# Tuning a nanobody against a DUF7352 protein

The target is a DUF7352 domain-containing protein from Bacteroidota, or possibly one domain of it: MNTIHKFILPMKEESTITMPFGARIIKGENQEGFVAIWAIINTAAPSVDRHFRLYKTGQEIKETPEKLVFIGRADIHVGMDIGMHIFELI

The starting binder is a nanobody: EVQLQESGGGLVQAGGSLRLSCAASGSISSIEATGWYRQAPGKQREVVAVIYSDGDTWYVDSVKGRFTISRDNAKNTVYLQMNSLKPEDTAVYYCNVMRDYGADGREWGKGTLVTVSS

A model of the two together, with the target as the first chain:
Amino acid sequence: MNTIHKFILPMKEESTITMPFGARIIKGENQEGFVAIWAIINTAAPSVDRHFRLYKTGQEIKETPEKLVFIGRADIHVGMDIGMHIFELI
Amino acid sequence: EVQLQESGGGLVQAGGSLRLSCAASGSISSIEATGWYRQAPGKQREVVAVIYSDGDTWYVDSVKGRFTISRDNAKNTVYLQMNSLKPEDTAVYYCNVMRDYGADGREWGKGTLVTVSS
């Protein structure tokens, strides 16, 4: 069955998330102080690992930029708004 | 549905310690992360600490080394140990959870008041 699932990204620079194979990420944003992504998935697909990067505005990006696919931005309030930029590493 | 109850707030002198509790009940198997938040008068609610289902933690820089988030799975309770408290930590503290799949967001509870006197 095709449906939309939400996946929580830890608030750290590098993370790996297990997702159904072929998941198509459609959005990334702040939800209630968490960094979340949404993807169209097939519930029958086998699981694979996918790799993500979070960068704040002004943070050095050590990955080759061409390997990063932008997903979205999450504004997290921690006494000030911090913009977390969400990427998948290909 | 997940029900959350915050507790453990109080009045404490600067340098003191408190431990907050966030007890969860209901459909808790779907919880992927639990967060502690705080809101001081006239300020926006801010994220303080998060614990994820895999045990990873995150802290805002202003509390690193002073606050520790932890989970007791037997009691379905997440704790925030607050040490070396400062007057700027004075706020109402709330917990909230993030779940896979289910409905987005939750209504915030009443929280638990922490007052740190100088």

Numbering is sequential along each chain, with no antibody scheme. Every structure and binding outcome here is a computer prediction, not a measurement.

On the target, the site includes strand residues His5, Lys6, Ile8, Gln31, Phe34 and His77, and loop residues Met11, Lys12, Glu32 and Val78. The nanobody meets them with its three CDR loops and its framework. Each step modifies the running best, and only predicted improvements carry forward.

## Gly35 to Arg, Asp100 to Asn

Gly35 in CDR1 grazes target Phe34, and Asp100 in CDR3 brushes target Lys6 and Phe7. Is predicted binding better after these substitutions, or not?

It is worse, and no reliable pose emerges. Arginine may be too bulky for the space beside Phe34.

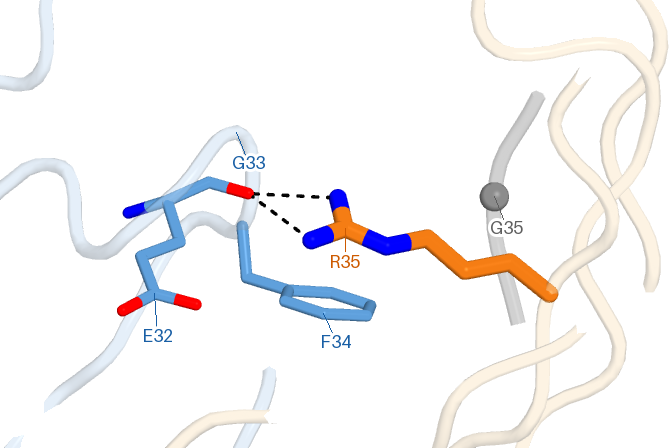
Gly35 to Arg near target Glu32, Gly33 and Phe34, with old side chains gray, new ones orange and target residues blue. Here and below, any dashes link polar atoms that lie close in one sampled model; the description keeps to bonds found in a majority of the models.

## Val50 to Ile, Trp58 to Met

In CDR2, Val50 rests on target Phe34, and Trp58 on target Met11 and Val78. Is this variant predicted to bind worse than the running best?

Yes, and its placement is uncertain. Both substitutions stay hydrophobic, so shape may matter, perhaps the loss of the flat ring.

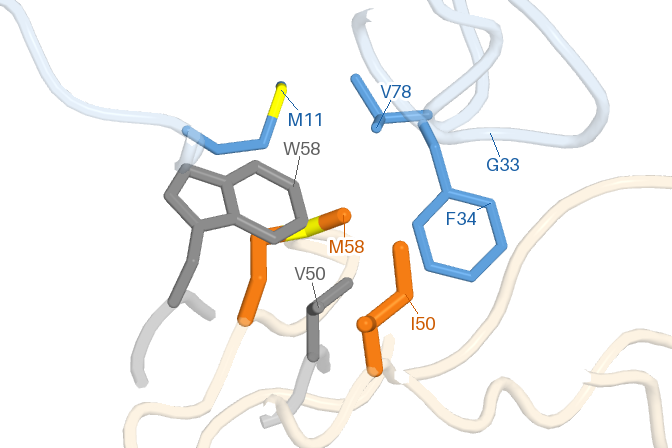
Val50 to Ile and Trp58 to Met by target Met11, Phe34 and Val78.

## Met98 to Tyr, Gly102 to Trp, Asp104 to Phe

In CDR3, Met98 contacts target Lys6, Ile8, Gln31 and Phe34. Gly102 skims Lys6, while Asp104 salt-bridges to it and hydrogen-bonds to Gln31. Is modelled binding tightened or loosened?

Loosened, by the look of it, with no dependable pose. The added rings may crowd this partly polar patch.

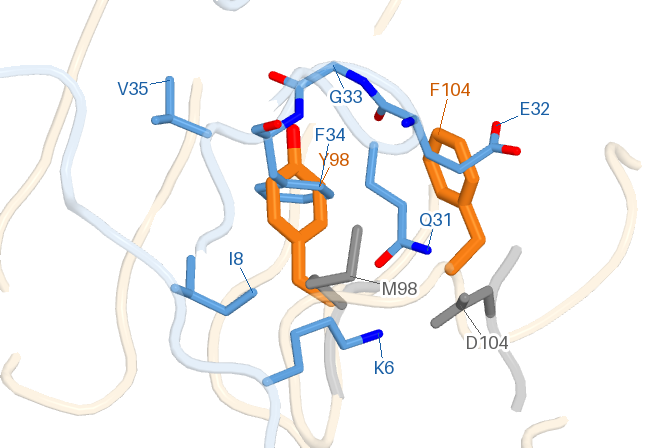
Met98 to Tyr and Asp104 to Phe, overlaid on the earlier pose near target Lys6, Gln31 and Phe34.

## Met98 to Gln, Asp100 to Ser, Gly102 to Thr

Met98 lies against target Lys6, Ile8, Gln31 and Phe34, while Asp100 and Gly102 just reach Lys6. Do these substitutions make a better or a worse predicted binder?

Neither; it stays comparable. Gln98 keeps Ile8 and Phe34, Ser100 makes no lasting contact, and Thr102 still grazes Lys6. Binder Asp104 lets go of Lys6 and Gln31, while Arg106 settles against target Glu32, possibly compensating.

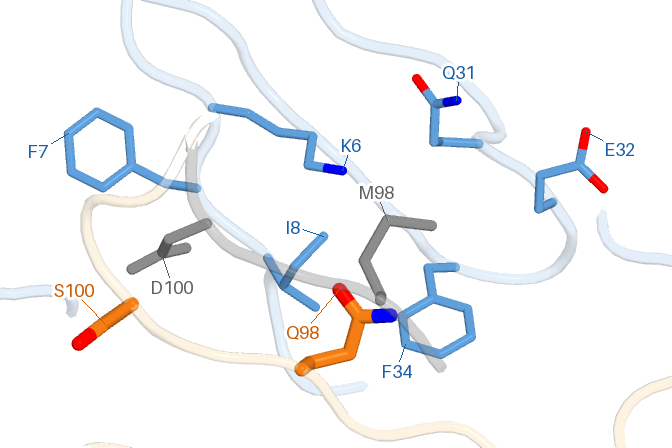
Met98 to Gln and Asp100 to Ser near target Lys6, Ile8 and Phe34.

## Gly105 to Asp

Gly105 in CDR3 lightly touches target Gln31 and Glu32. Is predicted binding better, or not?

Not better; about unchanged. Asp105 finds no stable partner, which may explain why its charge matters little.

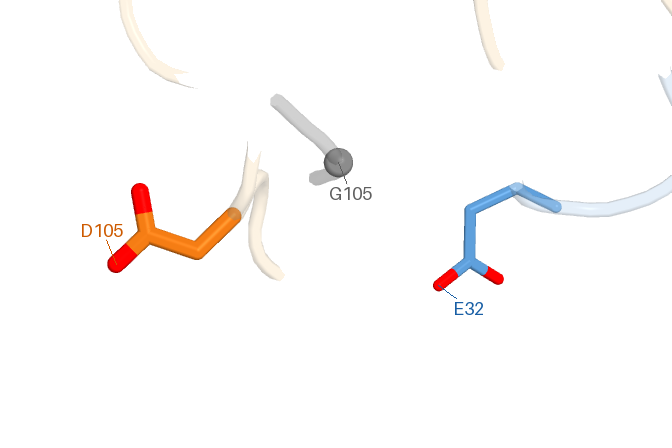
Gly105 to Asp beside target Glu32.

## Ala33 to Val, Tyr52 to Lys, Gly102 to Tyr

Ala33 in CDR1 sits on target Phe34, and Gly102 skims target Lys6. Tyr52 in CDR2 covers target Ile8 and Pro10 and hydrogen-bonds to the Met11 backbone. Is this variant expected to bind worse?

Yes, and the pose becomes unreliable. Lysine seems a poor substitute for a ring on hydrophobic residues, though either other substitution could contribute.

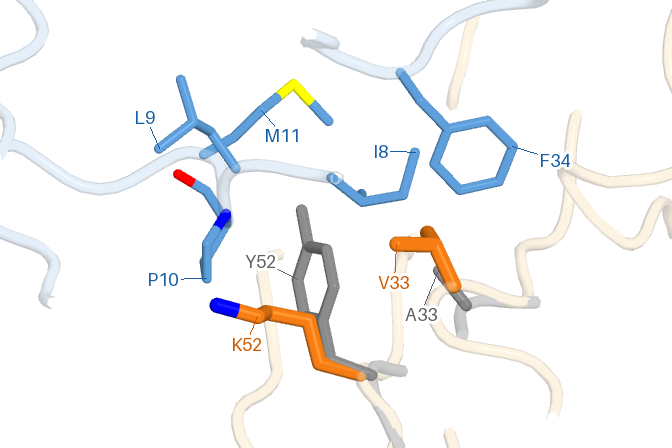
Tyr52 to Lys and Ala33 to Val, overlaid on the earlier pose near target Ile8, Pro10, Met11 and Phe34.

## Tyr52 to Phe, Asp100 to Glu, Ala103 to Ile

Tyr52 engages target Ile8, Pro10 and Met11, while Asp100 and Ala103 in CDR3 brush target Lys6. Is predicted binding tightened or loosened?

Loosened, apparently, with no clear placement. Phenylalanine lacks the hydroxyl that probably bonds to Met11, although the larger CDR3 residues may also interfere.

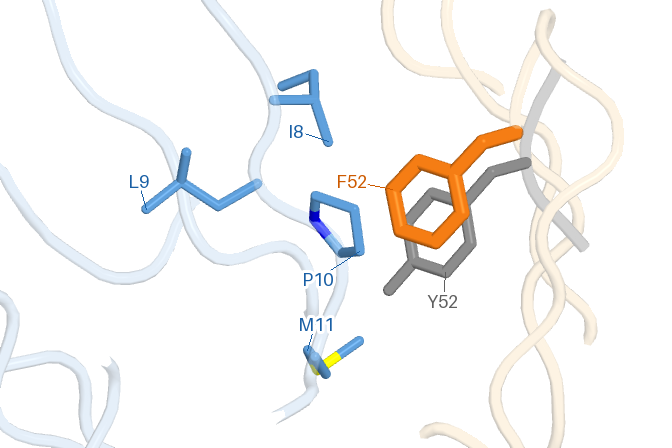
Tyr52 to Phe by target Ile8, Pro10 and Met11.

## Tyr52 to His, Asp56 to Asn, Ala103 to Val

Alongside Tyr52's hold on target Ile8, Pro10 and Met11, Asp56 salt-bridges to target Lys12. Ala103 grazes target Lys6. Is the result a better or a worse binder?

A worse one, by prediction, without a trustworthy pose. Histidine has less reach than tyrosine and asparagine cannot form a salt bridge, so CDR2 may lose both holds.

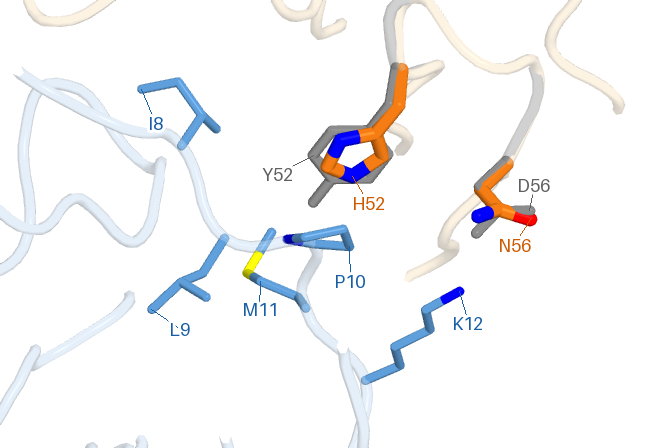
Tyr52 to His and Asp56 to Asn, overlaid on the earlier pose near target Pro10, Met11 and Lys12.

## Gly35 to Ala, Trp58 to Ser

Gly35 just reaches target Phe34, and Trp58 spans target Met11 and Val78. Is computed binding better, or not?

It is worse, and the pose is unresolved. Serine is probably too small to cover that hydrophobic pair, though position 35 may also resent a side chain.

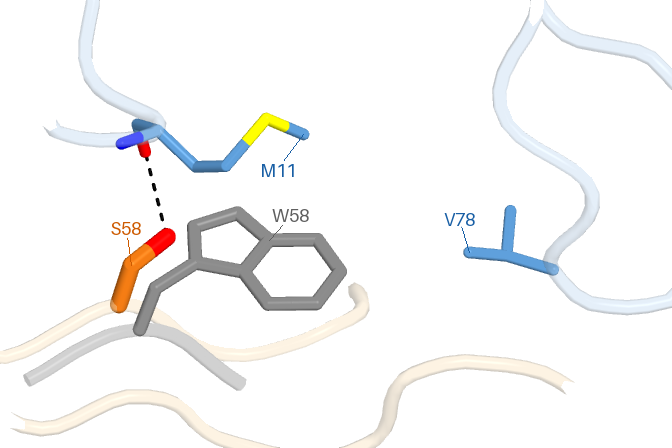
Trp58 to Ser by target Met11 and Val78.

## Arg106 to Pro

Arg106 in CDR3 makes only glancing contact with target Glu32. Is this variant predicted to bind worse than the running best?

No, it is better, and becomes the running best. Pro106 nestles against Glu32, while binder Tyr37, Asp56 and Asn96 gain packing on target Gly33, Lys12 and Phe34, respectively. Proline may stiffen the loop in a useful shape. Asp104 loses its salt bridge to target Lys6, which therefore seems dispensable.

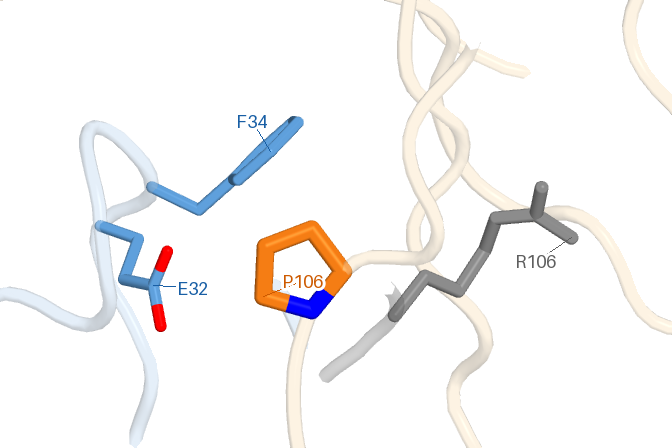
Arg106 to Pro near target Glu32 and Phe34, with the old binder overlaid on the new pose.

## Asn96 to Glu

Asn96 in CDR3 now leans on target Phe34. With this substitution, is modelled binding tightened or loosened?

Greatly loosened, with no credible pose. A longer, charged side chain is probably costly to bury against an aromatic ring.

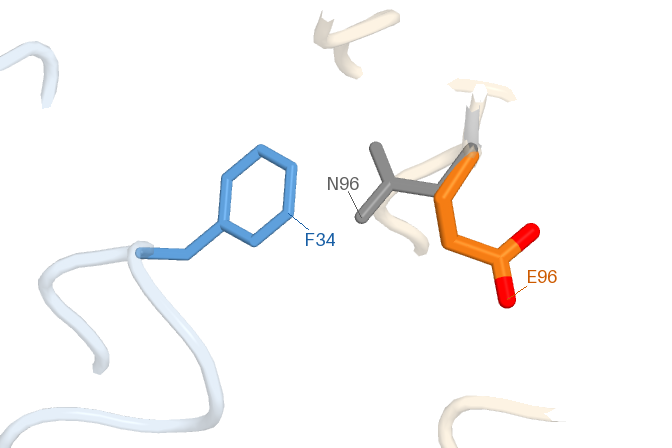
Asn96 to Glu, overlaid on the earlier pose beside target Phe34.

## Thr57 to Ile, Trp58 to Tyr, Gly102 to Ser

Trp58 covers target Met11 and Val78, while Thr57 and Gly102 have no persistent contacts. Do these substitutions make a better or a worse binder?

A far better one, in the prediction, and all three carry forward. Tyr58 keeps both partners, while Ile57 and Ser102 make no firm contact. Binder Asp54 gains a salt bridge to target Lys12, and Val47 meets target Val78, though Tyr37 loses a hydrogen bond to the target's Glu32 backbone. The smaller ring may seat the binder better, but no substitution can be credited alone.

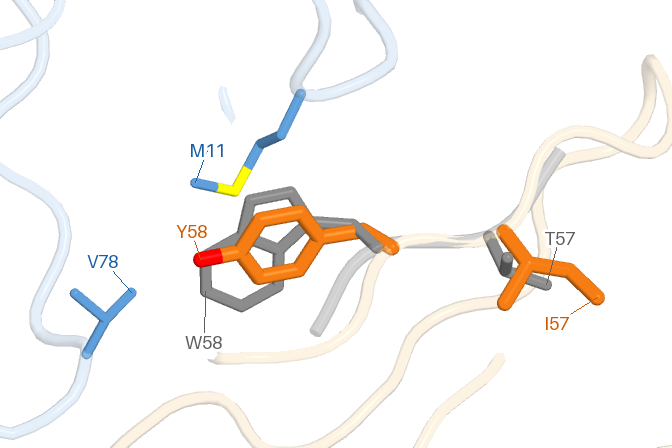
Trp58 to Tyr and Thr57 to Ile near target Met11 and Val78.

## Tyr58 to Phe, Pro106 to Met

Tyr58 rests on target Met11 and Val78, and Pro106 now on target Glu32 and Phe34. Is predicted binding better, or not?

It is worse, and the pose shifts. Phe58 keeps only Met11, and Met106 only Phe34. Binder Arg45 gains contacts, but Ala33 leaves Phe34 and Gln44 leaves target His77. The lost hydroxyl or a looser loop could be responsible.

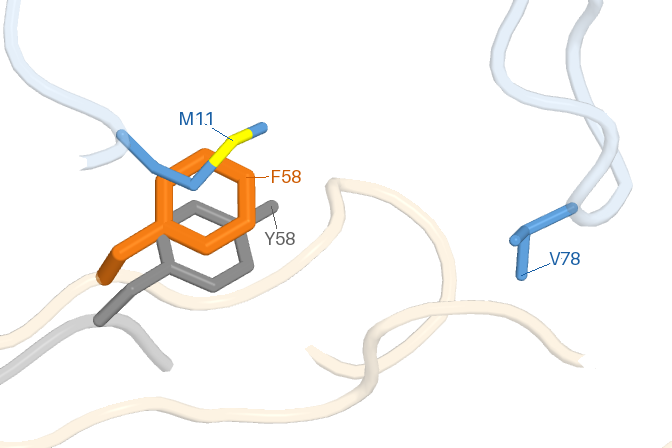
Tyr58 to Phe by target Met11 and Val78.

## Tyr101 to Asp

Tyr101 in CDR3 lies against target His5 and Lys6. Is this variant expected to bind worse?

Yes, it is worse. Asp101 holds no contact, even with Lys6 nearby. Binder Asp54 loses its bridge to target Lys12, and Asp104 a hydrogen bond to target Gln31. Aspartate seemingly gives up packing with nothing to replace it.

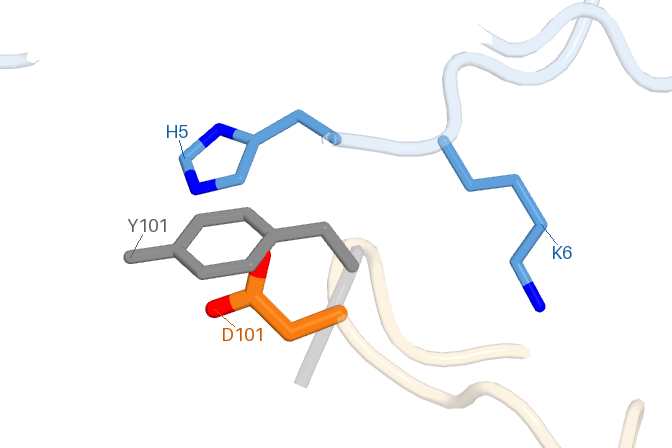
Tyr101 to Asp near target His5 and Lys6.

## Met98 to Gln, Tyr101 to Ala

Met98 now contacts target Ile8 and Phe34, and Tyr101 target His5 and Lys6. Is computed binding tightened or loosened?

Tightened, by the look of it, and both carry forward. Gln98 keeps the packing and adds hydrogen bonds to target Lys6 and Gln31. Ala101 touches target His5 and Phe7 and bonds backbone to backbone with Lys6. The binder's own Glu32 gains a salt bridge to Lys6 and a hydrogen bond to the Ile8 backbone.

A small, uncharged residue at 101 may let the loop approach the strand. Gln98 brought no predicted gain in its earlier combination, so context probably matters.

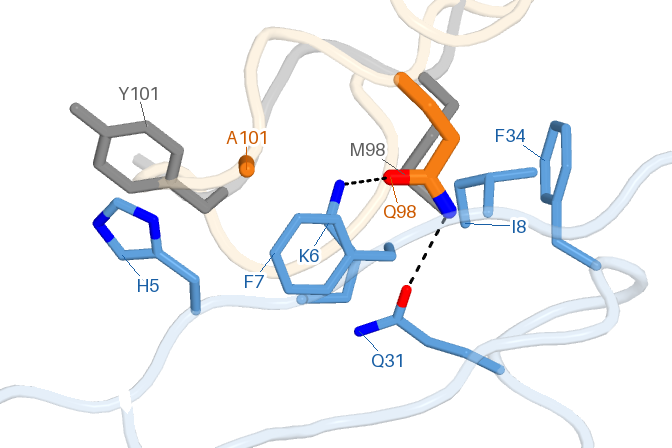
Met98 to Gln and Tyr101 to Ala among target His5, Lys6, Phe7, Ile8, Gln31 and Phe34.

## Asp54 to Asn, Ser102 to Ile, Ala103 to Phe

Asp54 salt-bridges to target Lys12, Ser102 now touches target His5, and Ala103 makes a backbone hydrogen bond with target Lys6. Is the predicted binder better or worse?

Worse. Asn54 merely grazes target Pro10 and Ile102 scarcely reaches His5, though Phe103 keeps its bond. Binder Glu32 also loses its hold on target Lys6, Phe7 and Ile8. The lost salt bridges plausibly contribute.

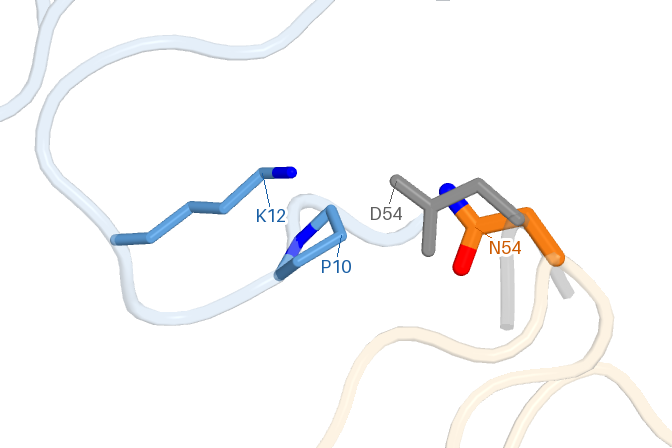
Asp54 to Asn near target Pro10 and Lys12.

## Tyr58 to Gln, Asp104 to Lys

Tyr58 covers target Met11 and Val78, and Asp104 now hydrogen-bonds to target Gln31 and Trp38. Is predicted binding better, or not?

It is far worse, with no convincing pose. Glutamine removes the ring and lysine cannot accept hydrogen bonds as aspartate does, so either could be the cause.

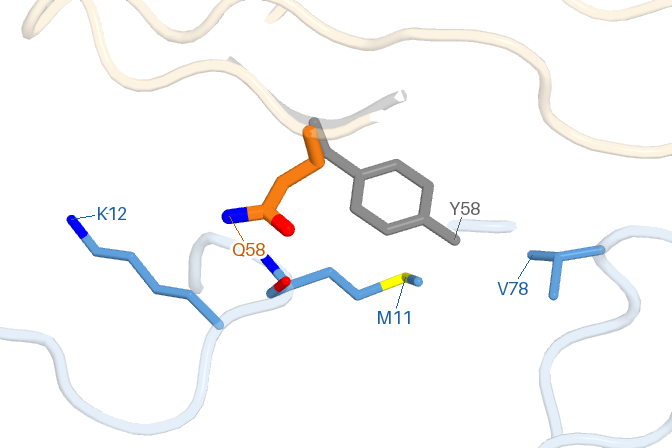
Tyr58 to Gln near target Met11, Lys12 and Val78.

## What the target wants

The overall best carries Ile57, Tyr58, Gln98, Ala101, Ser102 and Pro106. It has a confidently modelled interface and is predicted to bind far better than the start.

Its sequence is: EVQLQESGGGLVQAGGSLRLSCAASGSISSIEATGWYRQAPGKQREVVAVIYSDGDIYYVDSVKGRFTISRDNAKNTVYLQMNSLKPEDTAVYYCNVQRDASADGPEWGKGTLVTVSS

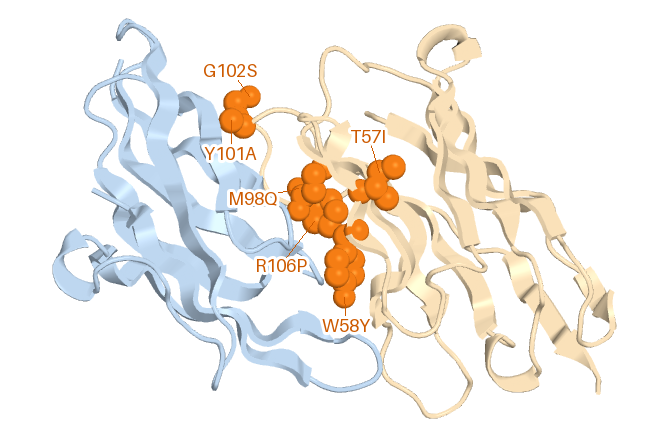
The final complex, with the target pale blue, the binder pale orange and substituted side chains as orange spheres.

In CDR2, the predictions favor Tyr52 against target Ile8, Pro10 and Met11, Tyr58 across Met11 and Val78, and acids at 54 and 56 for Lys12. Binder framework residues Gln44, Glu46, Val47 and Val60, never varied, hold the target's His77 to Gly79 stretch.

Around target Phe34, they favor uncharged neighbors: binder Ala33, Tyr37, Asn96, Gln98 and the rigid Pro106. Along the target's His5 to Ile8 strand, they favor small residues at binder positions 101 to 103, with Gln98 and binder Glu32 engaging Lys6. Binder Asp104 supplies hydrogen bonds to target Gln31 and Trp38.

Single substitutions argue against an acid at 96 or 101. Combined ones argue, less firmly, against replacing Tyr52, removing the ring at 58, neutralizing the CDR2 acids or adding bulk at 102 to 104.